# A helical minibinder for glycine cleavage system H protein

The starting design is a 64-residue minibinder whose two helices lie against the glycine cleavage system H protein from Rhabditida. All structures and binding effects described here are computed, not measured.

Target: MSFLSRFIPTVTARTAIRFASNGRLYTKKHEWIVVNQSVGTVGITDFATEQLGDVVFIELPEAGVEIEKGDSTGAVESVKAASDIYAPVSGKILEKNTKLEDEPGIINKSPLEKGWLYRLEITSNEQLNELLTEEQYNKFKSEEEAEH

Starting design: MIDRDRFERLRADLLDIVMDRFERRLDRYLRGGDDDRYRRYARRYDRALDRVYEVAERKVEEEA

Predicted complex (target, then binder):
Amino acid sequence: MSFLSRFIPTVTARTAIRFASNGRLYTKKHEWIVVNQSVGTVGITDFATEQLGDVVFIELPEAGVEIEKGDSTGAVESVKAASDIYAPVSGKILEKNTKLEDEPGIINKSPLEKGWLYRLEITSNEQLNELLTEEQYNKFKSEEEAEH
Amino acid sequence: MIDRDRFERLRADLLDIVMDRFERRLDRYLRGGDDDRYRRYARRYDRALDRVYEVAERKVEEEA
Repeated sequence: MSFLSRFIPTVTARTAIRFASNGRLYTKKHEWIVVNQSVGTVGITDFATEQLGDVVFIELPEAGVEIEKGDSTGAVESVKAASDIYAPVSGKILEKNTKLEDEPGIINKSPLEKGWLYRLEITSNEQLNELLTEEQYNKFKSEEEAEH
Repeated sequence: MIDRDRFERLRADLLDIVMDRFERRLDRYLRGGDDDRYRRYARRYDRALDRVYEVAERKVEEEA
């Protein structure tokens, strides 16, 4: 990562933008991320909130915390179940959705928009290439449901 | 108009489930030495219980 930044980031940015050109990238743990410049907005999918049911509590990471891809950053608890939240990429937490902490039910009503969890400054753009596109995520969901 | 008996039974059932799960998670953090997450979770416990109250109320109202 010590190459001249203008040349390599330009090519990488175009490639990353094309992978993310249709909006959200996904994990197999049902998190999503939307990237604008170097900032990622992270949430959980509507499929995840449907499986959870009525959410009663959400634990979110504090601003300033540095996280690594795959770290447990928090939790979502419903009347039926609890699920950990895992970081889709490495970065530094910029802010958390405090309205969601106060009103957890927002995530049930608007998981892809108002129900975002936190935002982070991404420290490894290469990790975005490891995430699923929407099409790949939909295929993954279909295969997982068929096994039951 | 809420059926008070139905509401109280549902609230108690949901509270039992949520409280038991919270306590198991707090115990896991305590045994794992994760004091920071333990305190964050414990601090929010009362809010979670308030939300269970709201969920129970809504479910009974939807049945009425």

The binder's hydrophobic side chains rest on target Val56, Phe57 and Val79. Around them, its arginines form salt bridges with target acids, including Asp54, Glu59, Glu77 and Asp84. Each variant is built on, and compared with, the best design so far.

## Phe22Trp

Binder Phe22 packs against target Phe57. What does a larger ring do?

Prediction: The substitution is neutral and is not kept. Tryptophan meets the same Phe57, so its extra surface seems to add little.

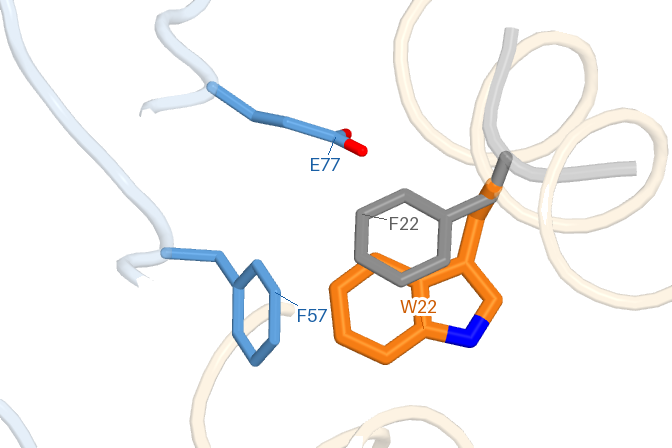
Phe22Trp near target Phe57 and Glu77, with the old side chain gray, the new one orange and target residues blue. These views use one predicted model apiece and draw its polar contacts as dashes; only those that persist from model to model count as bonds in the text.

## Arg51Asn

Binder Arg51 touches target Val56 and hydrogen-bonds to the backbone of target Val55. How does a short amide compare?

Prediction: It comes out far ahead and is carried forward. Asn51 packs on target Val56 and bonds to that residue's backbone instead. A short side chain probably reaches this strand at less cost in flexibility.

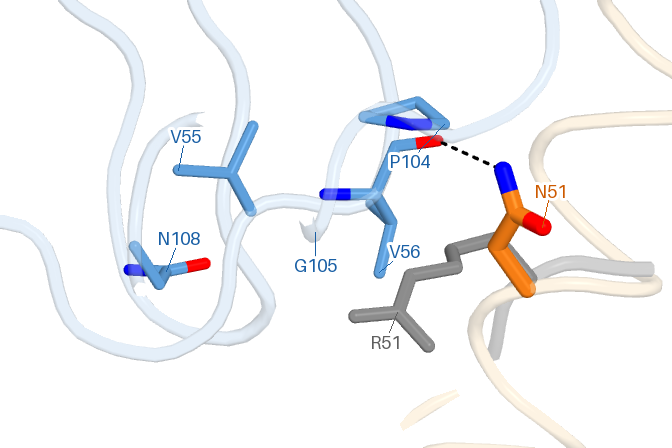
Arg51Asn with target Val55, Val56 and Pro104.

## Val52Thr

Binder Val52 rests on target Val56. What if a hydroxyl replaces one methyl?

Prediction: Binding is greatly diminished, and valine stays. Threonine hardly reaches target Val56, and its polar group likely suits this nonpolar spot poorly.

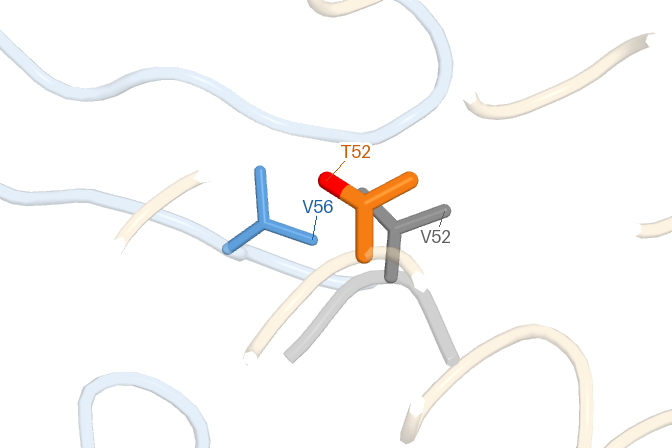
Val52Thr beside target Val56.

## Val52Leu

How does leucine fare in place of that same valine against target Val56?

Prediction: This variant also falls far behind and is dropped. Leucine only grazes target Val56, and binder Tyr41 loses contact with target Ala75. The position seems to need valine's shape as well as its hydrophobicity.

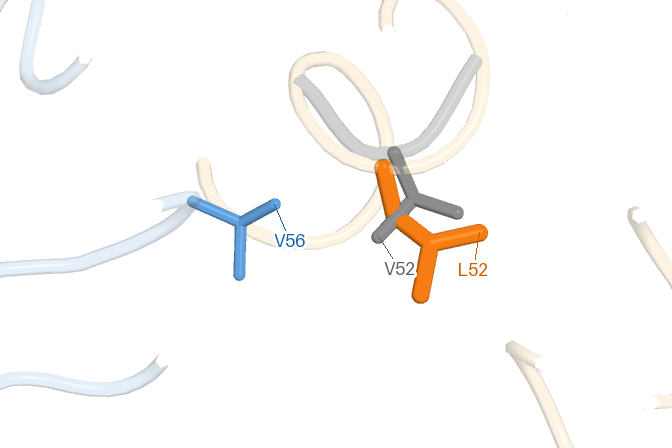
Val52Leu beside target Val56.

## Arg44Tyr/Ala48Gly/Asn51His

Binder Arg44 lies on target Phe57 and pairs with Glu101. Binder Ala48 also touches Phe57, while Asn51 bonds to target Val56. What happens when all three change?

Prediction: The combination is strongly deleterious and is rejected. Tyr44 and His51 reach additional target residues, but Gly48 scarcely meets Phe57. Losing alanine's packing and helix support may matter, though no substitution is isolated.

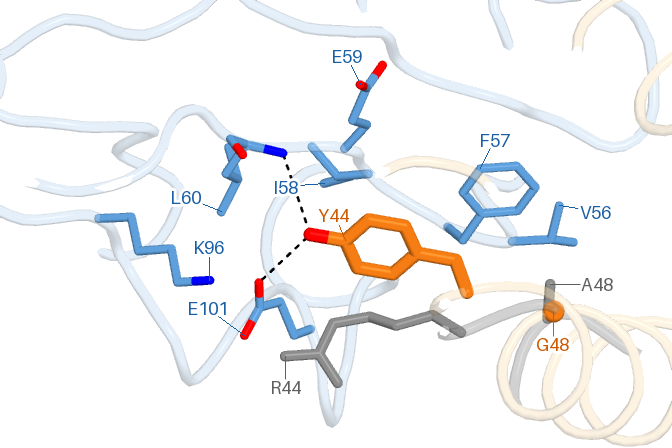
Arg44Tyr and Ala48Gly with target Val56, Phe57, Glu59 and Glu101.

## Val18Glu

Binder Val18 packs against target Val79. What does an acid do here?

Prediction: It is far inferior by the score and is discarded. No reliable binding arrangement emerges. A carboxylate is probably costly beside a hydrophobic residue on an already acidic surface.

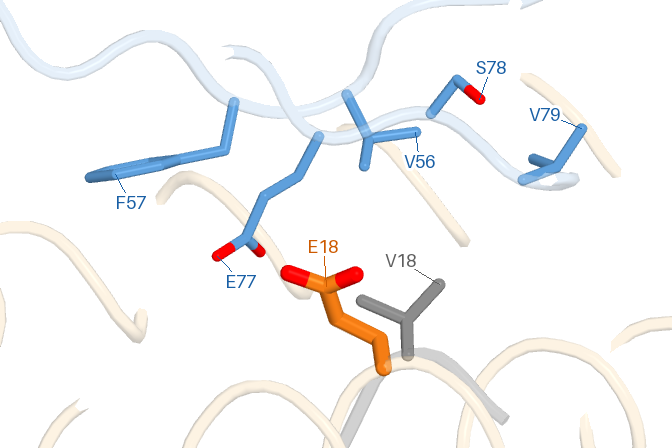
Val18Glu near target Val56, Glu77 and Val79.

## Arg43Ala

Binder Arg43 pairs with target Glu62 but sits near the like charge of target Lys96. What does trimming it do?

Prediction: The effect is neutral, so arginine remains. Alanine makes no lasting contact, and the lost attraction and relieved repulsion may cancel.

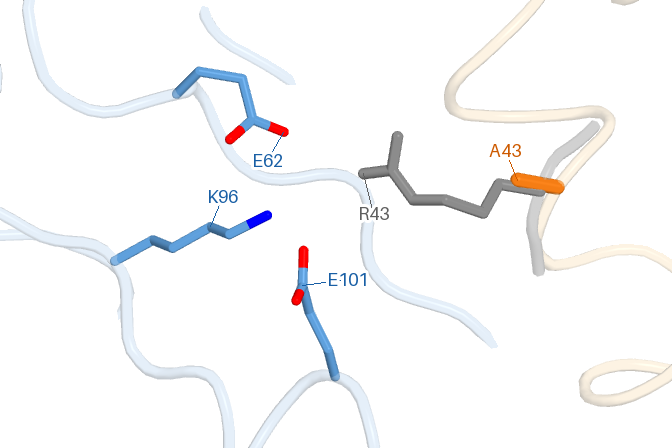
Arg43Ala with target Glu62, Lys96 and Glu101.

## Arg44Lys/Val55Ala/Arg58Gly

Binder Arg44 contacts target Phe57 and Glu101. Binder Val55 packs on target Asp54 and Val79, and Arg58 pairs with that Asp54. How do three smaller residues fare?

Prediction: They sharply diminish binding and are not adopted. The binder cannot be placed with confidence. Lost packing and a lost salt bridge could both contribute, but their effects cannot be separated.

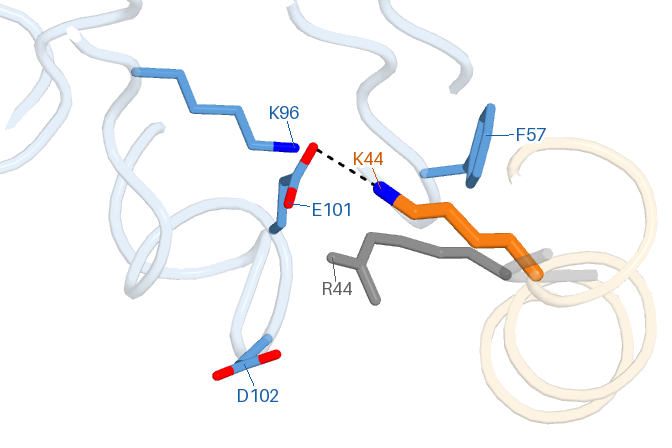
Arg44Lys with target Phe57, Lys96, Glu101 and Asp102.

## Tyr41Val

Binder Tyr41 touches target Phe57, Glu59 and Ala75 and hydrogen-bonds to Glu77. What follows from swapping in valine?

Prediction: The substitution is beneficial and joins the best design so far. Val41 still packs on target Phe57 and Glu59. Binder Arg28 now pairs with target Asp84 and Tyr29 bonds to Glu59, although Arg40 loses its Glu59 bridge. Less bulk may let the helices settle more favorably.

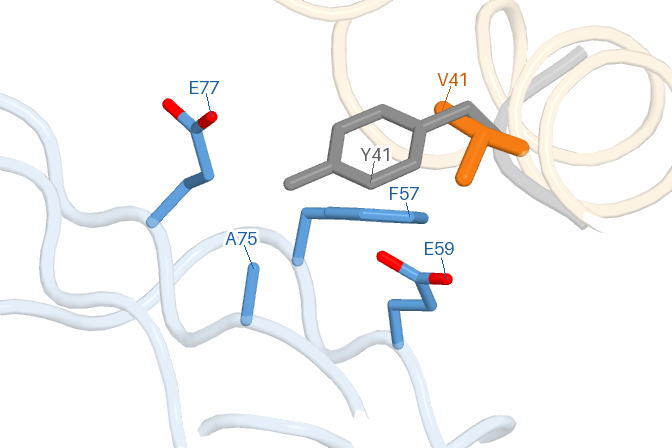
Tyr41Val with target Phe57, Glu59, Ala75 and Glu77.

## Arg11Leu/Arg47Lys

Binder Arg11 has no consistent target contact, and Arg47 just brushes target Asp102. What does replacing both do?

Prediction: The pair boosts binding, and both substitutions are retained. Leu11 stays clear of the target and Lys47 only brushes Asp102, so the contacts do not explain the gain.

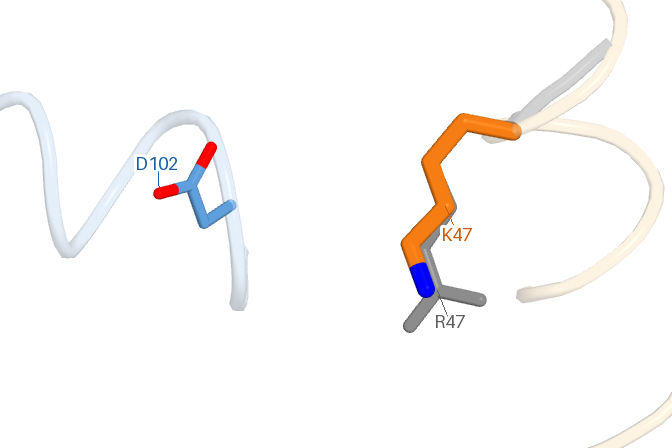
Arg47Lys near target Asp102.

## Glu8Arg/Leu14Phe/Tyr45Arg

Binder Leu14 packs on target Val79, while Glu8 and Tyr45 make no regular contact. How does this trio compare?

Prediction: It comes out about level and is set aside. Phe14 takes over the Val79 contact, and neither new arginine engages the target, which may be why little changes.

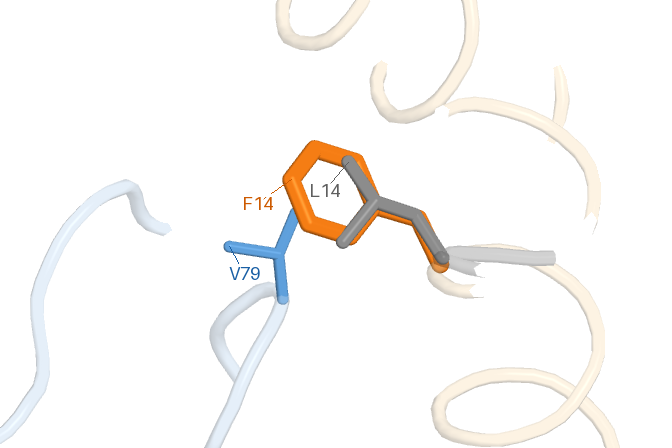
Leu14Phe, from the triple variant, beside target Val79.

## Leu14Phe

What if only binder Leu14, on target Val79, changes?

Prediction: This is neutral too, and leucine stays. Phenylalanine packs on the same valine, suggesting that either hydrophobic side chain serves.

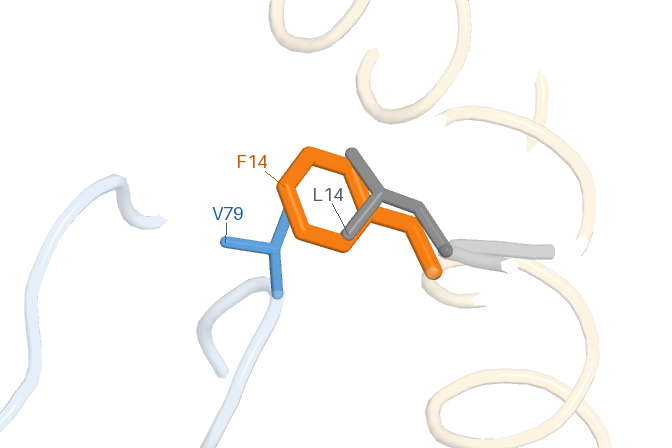
Leu14Phe alone beside target Val79.

## Arg21Glu/Val55Ala/Arg58Tyr

Binder Arg21 pairs with target Glu77 and bonds to the backbone of Ser78 and Ala81. Binder Val55 touches target Asp54 and Val79, and Arg58 pairs with Asp54. What comes of replacing them together?

Prediction: The variant lands far behind and is dropped, with no dependable placement on the target. Glu21 may repel target Glu77. Alternatively, the damage may come from positions 55 and 58, which also changed in an earlier deleterious variant.

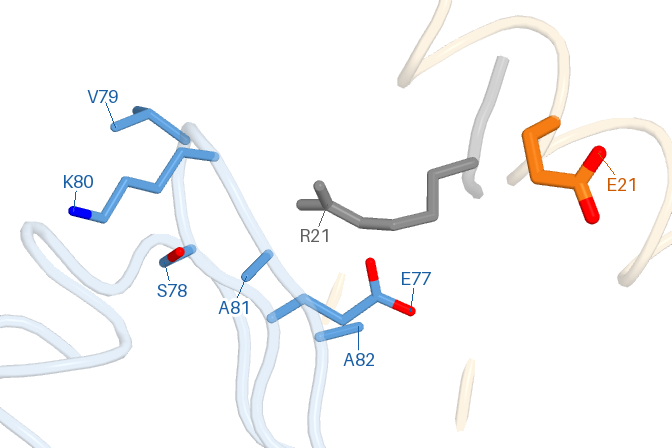
Arg21Glu, laid onto the earlier design's pose, with target Glu77, Ser78, Ala81 and Ala82.

## Val18Gln/Val41Phe

Binder Val18 sits on target Val79, and Val41 on target Phe57 and Glu59. How do an amide and a ring fare?

Prediction: Together they are strongly deleterious, so both valines remain. Gln18 only skims the target, Phe41 touches Phe57 alone, and binder Arg21 loses its bridge to target Glu77. Polarity at 18 and bulk at 41 are both plausible causes, in line with earlier variants.

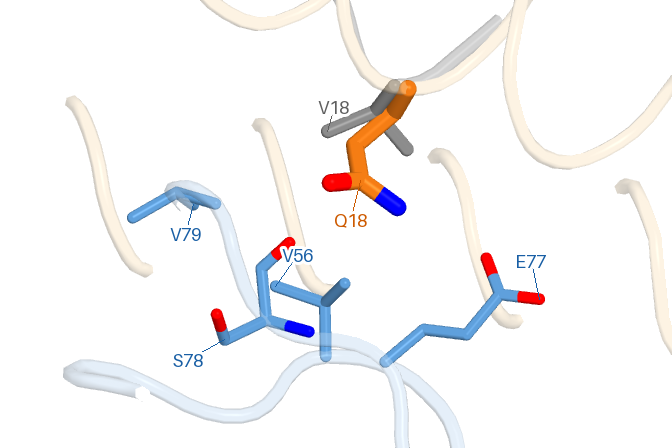
Val18Gln with target Val56, Glu77, Ser78 and Val79.

## Leu14Phe/Arg21Ala/Arg44Gly

Binder Leu14 touches target Val79. Binder Arg21 pairs with target Glu77, and Arg44 with target Glu101 and Asp102, close to Lys96. What does this combination do?

Prediction: It is superior by the score, and all three substitutions carry forward. Ala21 and Gly44 make little contact, but binder Ile17 now packs on target Val79 and Lys80, and Val18 shifts to target Val56. Since Leu14Phe alone is neutral, removing one or both arginines probably contributes, perhaps by making room or easing repulsion from Lys96.

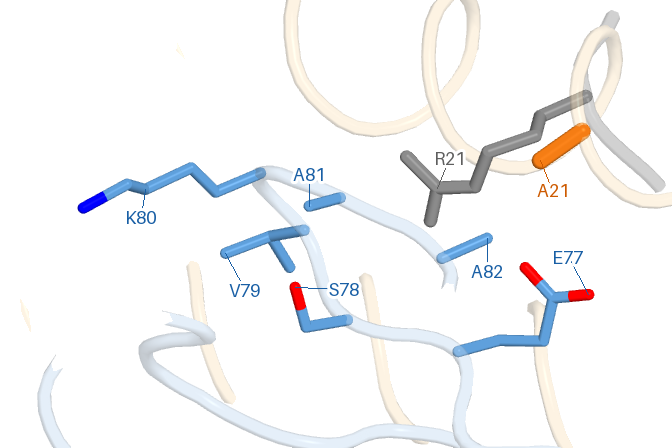
Arg21Ala with target Glu77, Val79, Lys80 and Ala82.

## Lys47Met

Binder Lys47 lightly touches target Asp102. What does an uncharged chain of similar length do?

Prediction: Binding drops steeply, and lysine is kept. The model finds no convincing arrangement. So light a contact hardly explains this, though longer-range attraction to target Glu101 and Asp102 may matter.

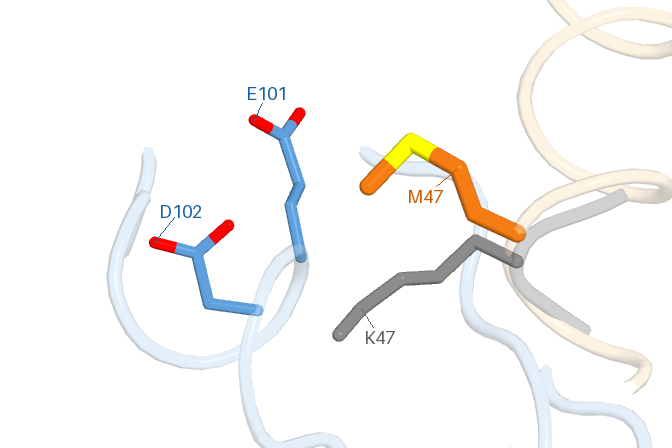
Lys47Met near target Glu101 and Asp102.

## Phe22Leu

Binder Phe22 packs on target Phe57 and Glu77. How does leucine compare?

Prediction: The two finish about even, and phenylalanine stays. Leucine keeps both contacts, so an aromatic ring appears optional.

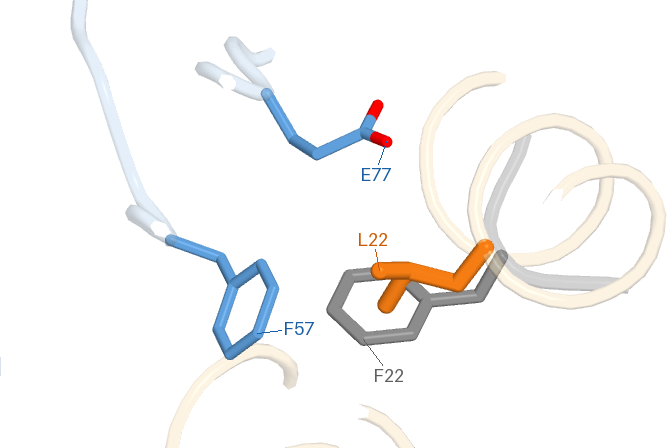
Phe22Leu with target Phe57 and Glu77.

## Asp16Ala/Lys47Arg

Binder Asp16 makes no stable contact, and Lys47 grazes target Asp102. What happens with alanine and arginine?

Prediction: The pair is neutral and is not taken up. Ala16 remains off the target, while Arg47 pairs with target Asp102 and bonds to the Glu101 backbone. Positive charge may matter more here than any particular bond.

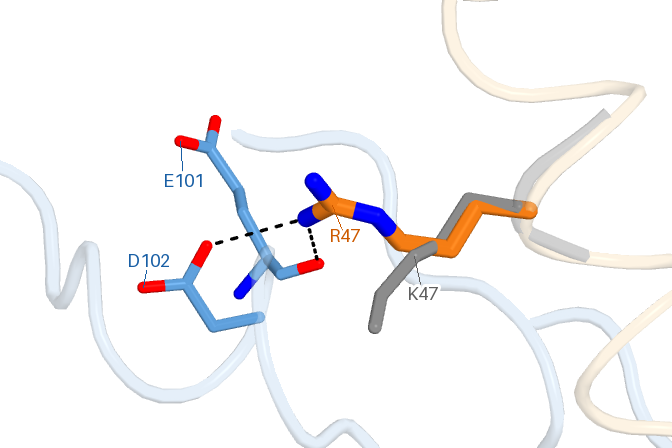
Lys47Arg with target Glu101 and Asp102.

## The best design overall

The best design carries Arg11Leu/Leu14Phe/Arg21Ala/Tyr41Val/Arg44Gly/Arg47Lys/Arg51Asn. It is predicted to bind far better than the start, with a confidently modelled interface.

Final design: MIDRDRFERLLADFLDIVMDAFERRLDRYLRGGDDDRYRRVARGYDKALDNVYEVAERKVEEEA

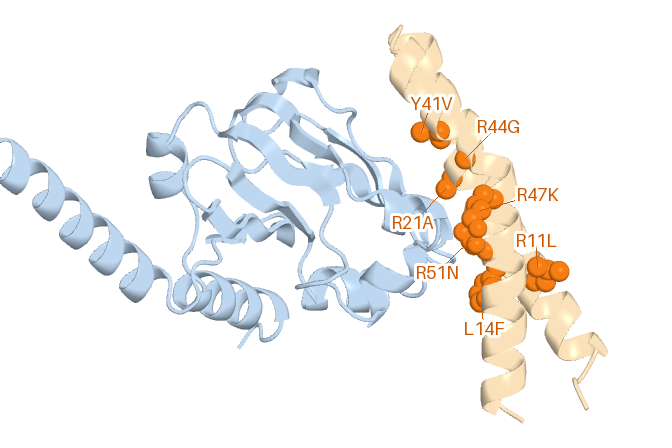
The final complex, with the target pale blue, the binder pale orange and side chains that differ from the start as orange spheres.

## What this target wants from a binder

The predictions favor a well-fitted hydrophobic center. Binder Phe14, Ile17 and Val55 cover target Val79; Val18 and Val52 meet target Val56; and Phe22, Val41 and Ala48 lie on target Phe57. Positions 14 and 22 accept several large hydrophobic residues, whereas valine does best among those tried at 18, 41 and 52. A short amide at 51 suits the backbone of target Val56.

Around this center, the favored design faces acids with positive charge. Binder Arg25 pairs with target Glu77 and Asp84, Arg28 with Asp84, Arg37 and Arg40 with Glu59, and Arg58 and Lys59 with Asp54. Position 47 prefers lysine or arginine. Not every salt bridge is needed, however: the best design has small residues at 21 and 44.

The predictions disfavor polar residues at 18, threonine or leucine at 52, and loss of charge at 47. Bulk at 41 also looks unfavorable. Shrinking Val55 or replacing Arg58 warrants caution, though these were tried only in combination.